# Designing a minibinder for a DUF2185 protein

The target is a DUF2185 domain-containing protein from Bacteroidota.

Target sequence: MEFKFRDTKDKAVFTCNHVLKDGHPVLSVTHDSDGDWQFLCGKNSHTEEDAKIISLENAVALDPTVNQLFEMPVGVRAERKAIGEKWNPFRIG

Starting binder sequence: RSFEEKVKEIIAEVEEIFKKYGMIFGPEFEEFIRDQLNKESMEEVKELLEYMAEKWKRMVRNR

Every structure and binding outcome described here is computed, not measured.

## The target's strands and their borders

The starting design is our first running best. Its Met52, in helix 3, nestles among the target's strand residues Ala12, Val13, Phe14 and Ile53. Would the M52F variant bind less well? Yes, far less well in the prediction, which finds no reliable placement for the binder. A rigid ring probably cannot fit where flexible methionine does. Like any change that fails to improve on the running best, it is dropped.

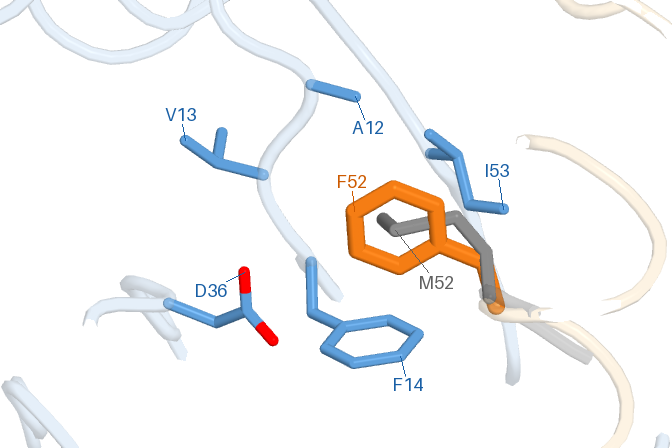
M52F beside target Ala12, Val13, Phe14 and Ile53, with the old side chain gray, the new one orange and target residues blue. In every panel, a dashed line is a polar contact in that particular model; the text goes by what most predictions agree on, which may be fewer bonds.

The binder's Lys55 lies against target Phe14 and forms salt bridges with Asp32, Asp34 and Asp36. Is K55S expected to increase affinity? No; a large decrease is expected, and the binding arrangement becomes uncertain. Short, neutral serine presumably leaves the acidic cluster without a partner.

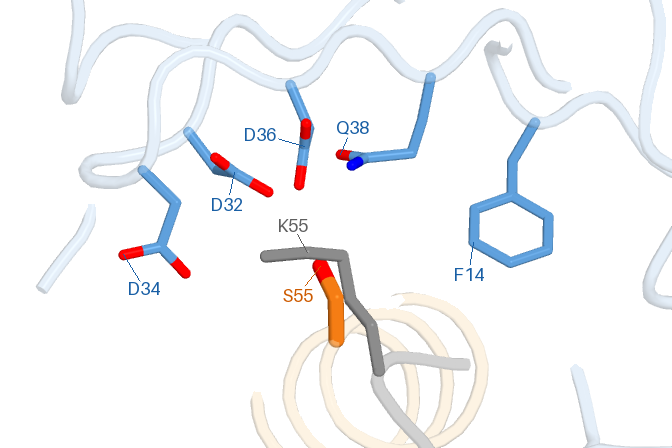
K55S with target Phe14, Asp32, Asp34 and Asp36.

In binder helix 2, Glu28 touches target Leu20 and pairs with Lys52. What does E28Y do to the strength of the complex? It is predicted to weaken it. Tyrosine reaches target Leu20, Ile54 and Asn58, but this extra packing apparently cannot repay the lost salt bridge.

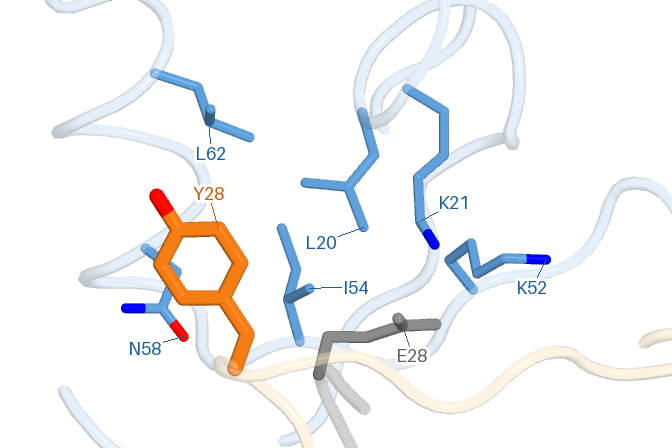
E28Y with target Leu20, Lys52, Ile54 and Asn58.

The binder's Leu48 rests on target Ala12. Would the L48Q variant bind less well than the running best? Yes, weaker binding is predicted. Glutamine only grazes that alanine, whose methyl group is probably a poor partner for a polar amide.

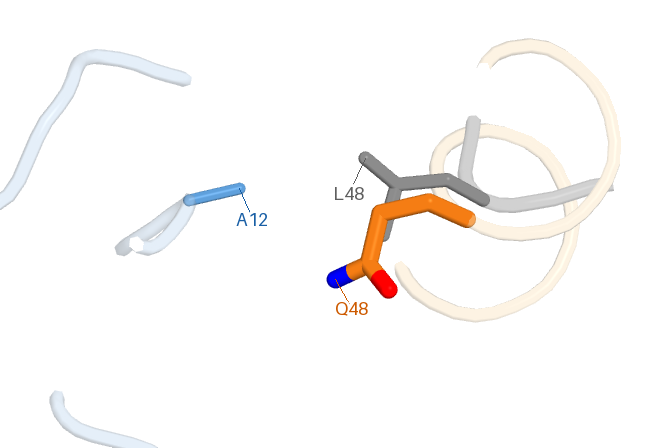
L48Q with target Ala12.

## The binder's tail

The binder ends in Arg63, close to another positive residue, target Arg77. Is R63Q expected to increase affinity? Yes, an increase is expected, and this variant becomes the running best. Glutamine settles against target Ser45 and His46 and hydrogen-bonds to the His46 backbone. Both the new bond and relief from repulsion may contribute.

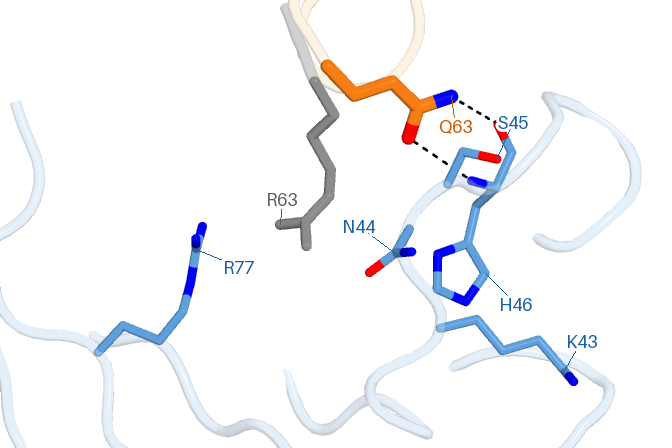
R63Q with target Ser45, His46 and Arg77.

## The face of helix 2

In the running best, binder Glu28 now pairs with both Lys21 and Lys52 of the target, while still touching Leu20. What does E28K do to the complex? It greatly weakens the predicted binding. The salt bridges vanish, and lysine contacts target Asn58 instead. Reversing the charge likely adds repulsion to the loss seen with tyrosine.

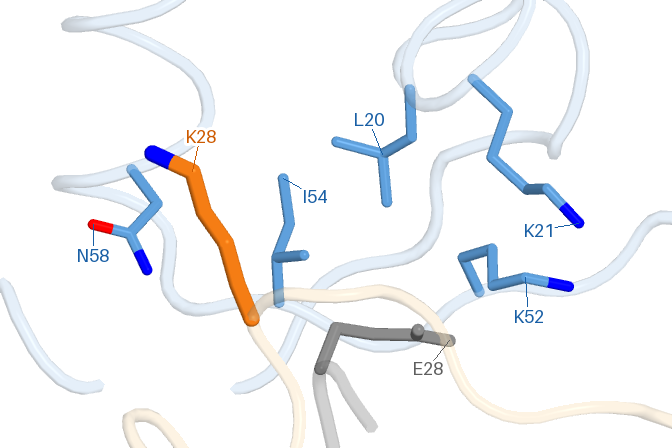
E28K with target Leu20, Lys21, Lys52 and Asn58.

The binder's Phe32 covers target Ala12, Ile53 and Ile54. Would the F32W variant bind less well? Yes, much less well, according to the prediction. Tryptophan keeps target Ala12 and hydrogen-bonds to the Asp10 backbone, but leaves both isoleucines. Binder Glu28 also loses target Leu20 and Lys21, suggesting that the larger ring displaces the helix.

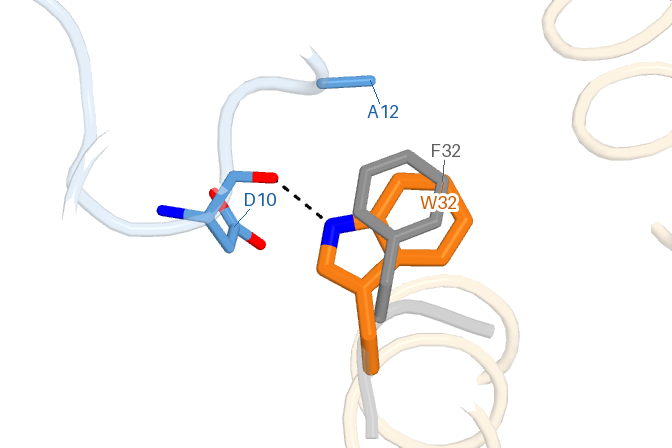
F32W with target Asp10 and Ala12, the old binder overlaid on the new pose.

## Beside the target's His46 and Glu48

Late in helix 3, binder Val60 meets target Thr47 and Glu48. Is V60I expected to increase affinity? No; little change is expected, so valine stays. Isoleucine meets target His46 and Thr47, seemingly an even trade.

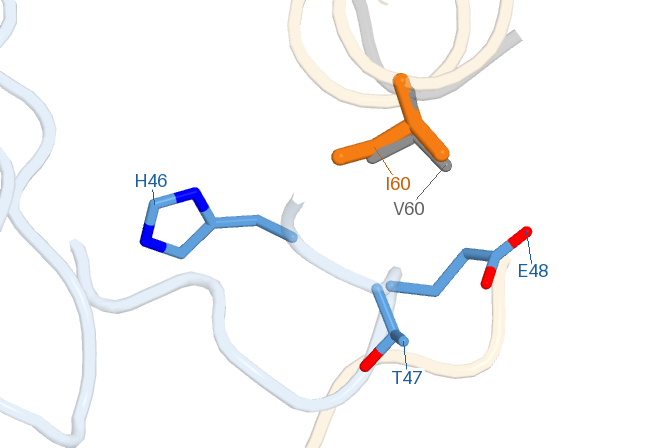
V60I with target His46, Thr47 and Glu48.

Nearby, binder Lys57 has no consistent contact with the target. What does K57A do to the complex? It is predicted to strengthen it, and joins R63Q in the running best. Alanine only brushes target Glu48, while binder Leu49 gains contact with target Ile53, and binder Met59 with target Phe14. The benefit may be indirect, perhaps reflecting alanine's preference for helices.

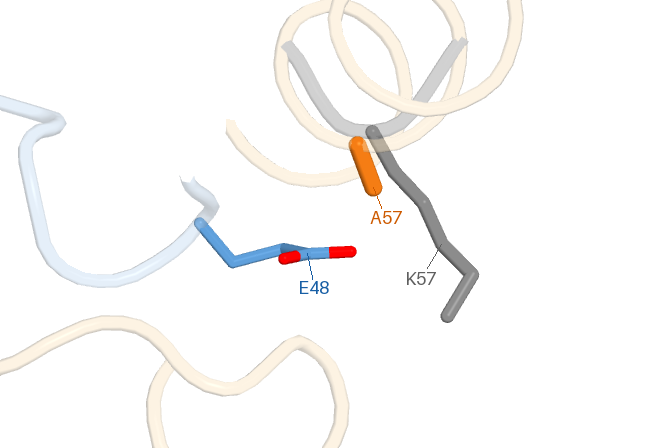
K57A with target Glu48.

## The edges of the interface

From helix 1, binder Phe18 just reaches target Ile53. Would the F18W variant bind less well than the running best? Yes, the computed binding is weaker. Tryptophan makes fuller contact with that isoleucine, but binder Leu49 and Met59 lose the contacts they have just gained. Its bulk may unsettle helix 3.

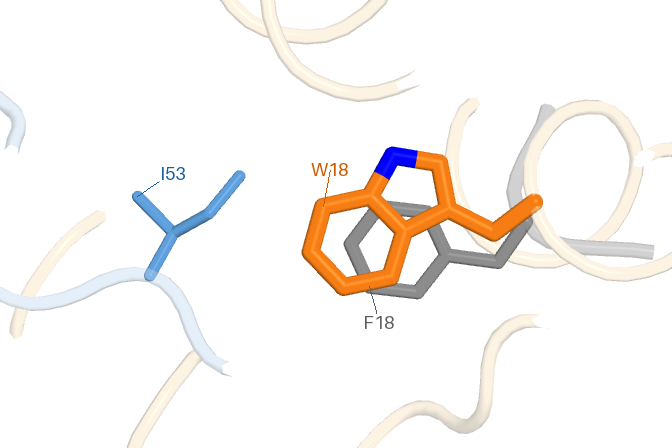
F18W with target Ile53.

The binder's Gln36 hydrogen-bonds to the backbone of target Asp10, in a loop. Is Q36Y expected to increase affinity? No; a decrease is expected. Tyrosine skims target Asp10 and Ala12 without making the bond, probably because its hydroxyl cannot sit where the amide does.

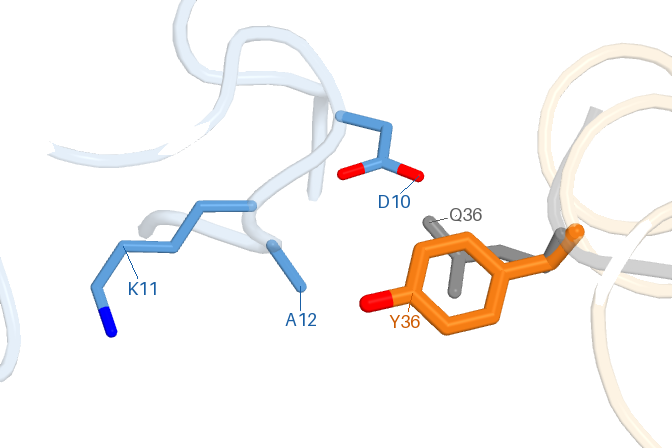
Q36Y with target Asp10, Lys11 and Ala12.

The binder's new Ala57 lies at the fringe of target Glu48. What does A57Y do to the predicted strength of the complex? Nothing notable, so alanine remains. Tyrosine leans on that glutamate and binder Arg61 forms a salt bridge with it, while binder Met59 loses target Phe14. Added contacts need not bring a net gain.

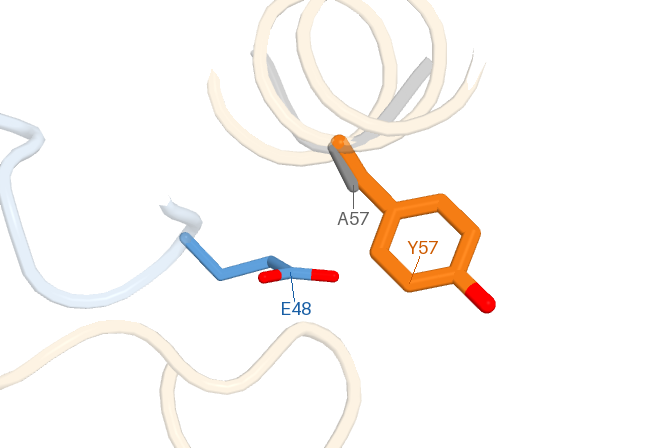
A57Y with target Glu48.

## The face of helix 3

Return to binder Lys55, lying across target Phe14 amid Asp32, Asp34 and Asp36. Would the K55R variant bind less well? Yes, far less well in the model. Arginine retains the salt bridges but leaves target Phe14, and binder Met59 and Val60 lose contacts too. Charge alone seems insufficient: the broad guanidinium group may fit poorly where lysine's compact tip sits.

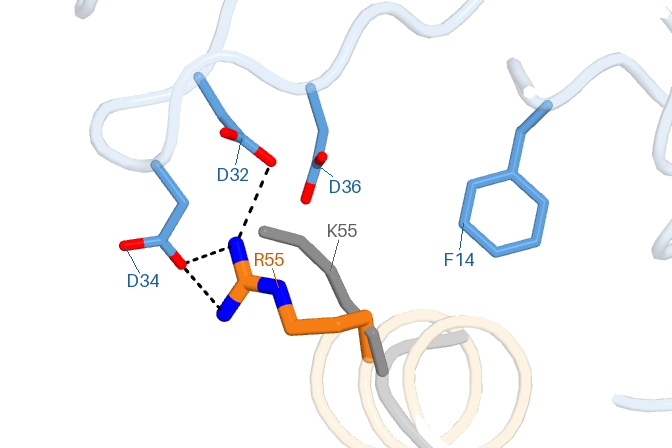
K55R with target Phe14, Asp32, Asp34 and Asp36.

The binder's Trp56 sits among target Phe14, Leu40, His46, Glu48, Asp50 and Ala51, and hydrogen-bonds to the Thr47 backbone. Is W56Y expected to increase affinity? No; a large decrease is expected. Tyrosine keeps only target Phe14, Glu48 and Ala51 and loses the hydrogen bond. A single ring probably underfills this pocket.

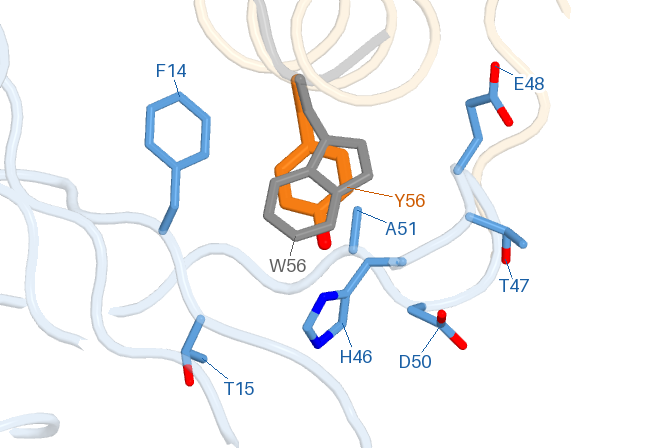
W56Y with target Phe14, His46, Thr47, Glu48, Asp50 and Ala51.

Binder Leu48 still rests on target Ala12. What does L48W do to the complex? It is predicted to weaken it severely. Tryptophan keeps that contact, but binder Gln36 loses its hydrogen bond to target Asp10, binder Lys39 its packing there, and binder Leu49 its contact with target Ile53. The large ring may wedge the surfaces apart.

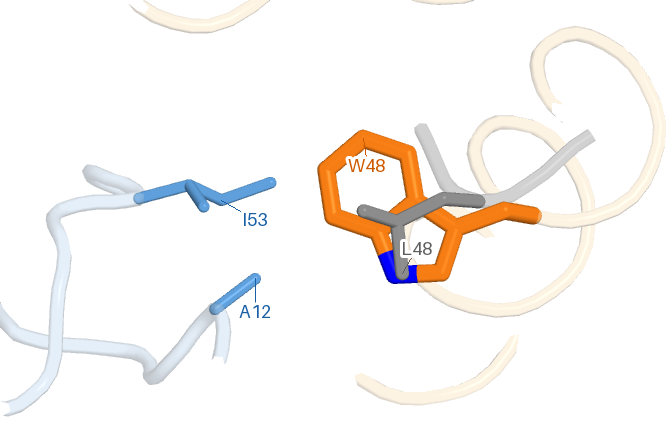
L48W with target Ala12 and Ile53.

## Helix 2 near the target's Lys52 and Asn58

The binder's Phe29 lies against target Ile53. Would the F29E variant bind less well than the running best? No, it is predicted to bind better, and the change is carried forward. Glutamate forms a salt bridge with target Lys52 and a hydrogen bond to the Ile53 backbone. Binder Phe18 closes onto that isoleucine, while binder Phe32 exchanges it for target Ser55. The polar interactions likely outweigh the lost ring.

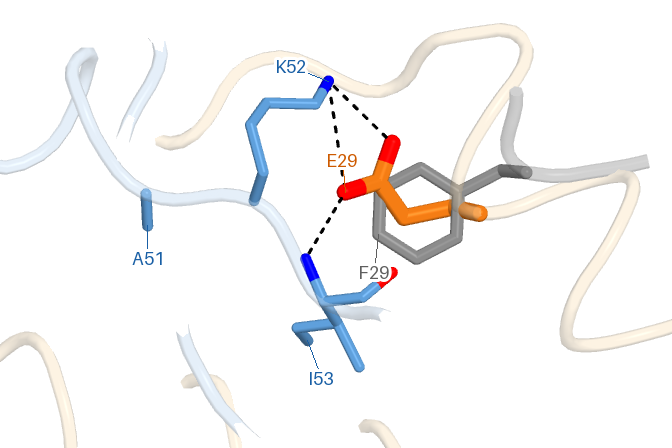
F29E with target Ala51, Lys52 and Ile53.

With binder Glu29 now engaging target Lys52 and the Ile53 backbone, is E29R expected to increase affinity? No; a steep decrease is expected. Arginine hydrogen-bonds to the backbone of target Ala51 and lies alongside Lys52, probably turning attraction into repulsion.

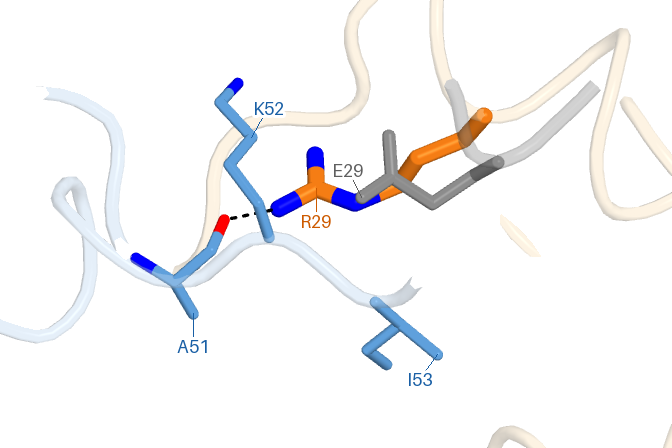
E29R with target Ala51, Lys52 and Ile53.

The binder's Glu31 makes only glancing contact with target Asn58. What does E31L do to the modelled strength of the complex? Nothing notable, and glutamate stays. Leucine finds no lasting partner on the target, suggesting that this position contributes little.

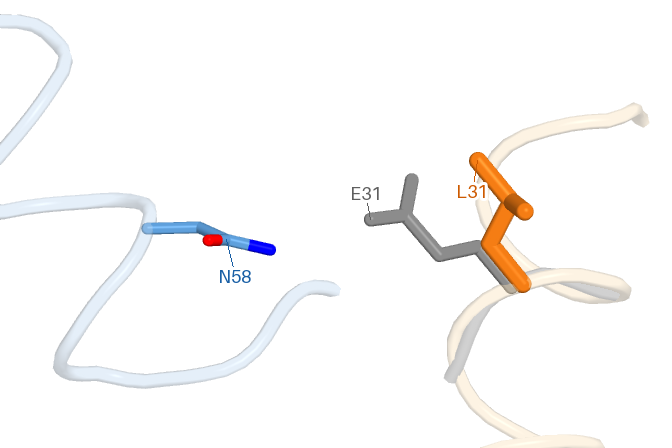
E31L with target Asn58.

## The whole interface

The best design overall carries F29E, K57A and R63Q. It is predicted to bind far better than the starting design, and its interface is modelled with confidence.

Final binder sequence: RSFEEKVKEIIAEVEEIFKKYGMIFGPEEEEFIRDQLNKESMEEVKELLEYMAEKWARMVRNQ

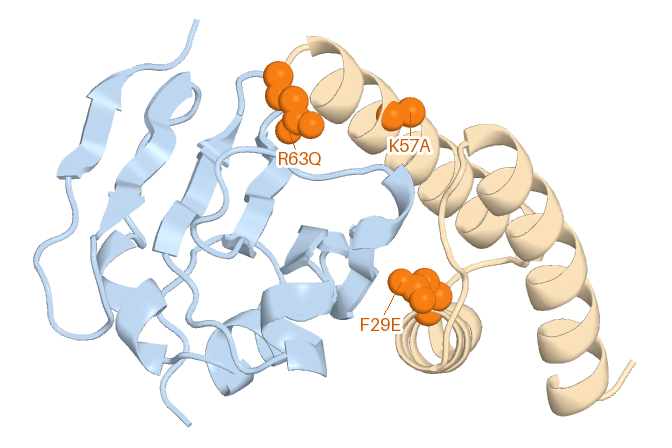
The final complex, with the target pale blue, the binder pale orange and the side chains changed by F29E, K57A and R63Q as orange spheres.

The predictions favor a binder whose helix 3 closely fits the target around Ala12 and Phe14. That means a medium-sized hydrophobic leucine at 48, a flexible methionine at 52 and a pocket-filling tryptophan at 56. Binder position 55 calls for lysine, which meets the target's aspartate cluster while staying against Phe14.

On helix 2, they favor negative charge at 28 and 29, facing the target's Lys21 and Lys52 patch, along with phenylalanine at 32 and glutamine at 36 for the backbone of target Asp10. Toward the binder's tail, alanine is preferred to lysine at 57, with tyrosine doing about as well, and neutral glutamine is preferred to arginine at 63. Binder positions 31 and 60 tolerate the changes tried.

The predictions argue against positive charge at binder positions 28, 29 and 63, against bulkier rings at 18 and 32, and against introducing rings at 36, 48 and 52. Even conservative changes at 55 and 56 are predicted to be very costly, so judge a side chain by its shape and its effect on its neighbours as well as by its chemical class.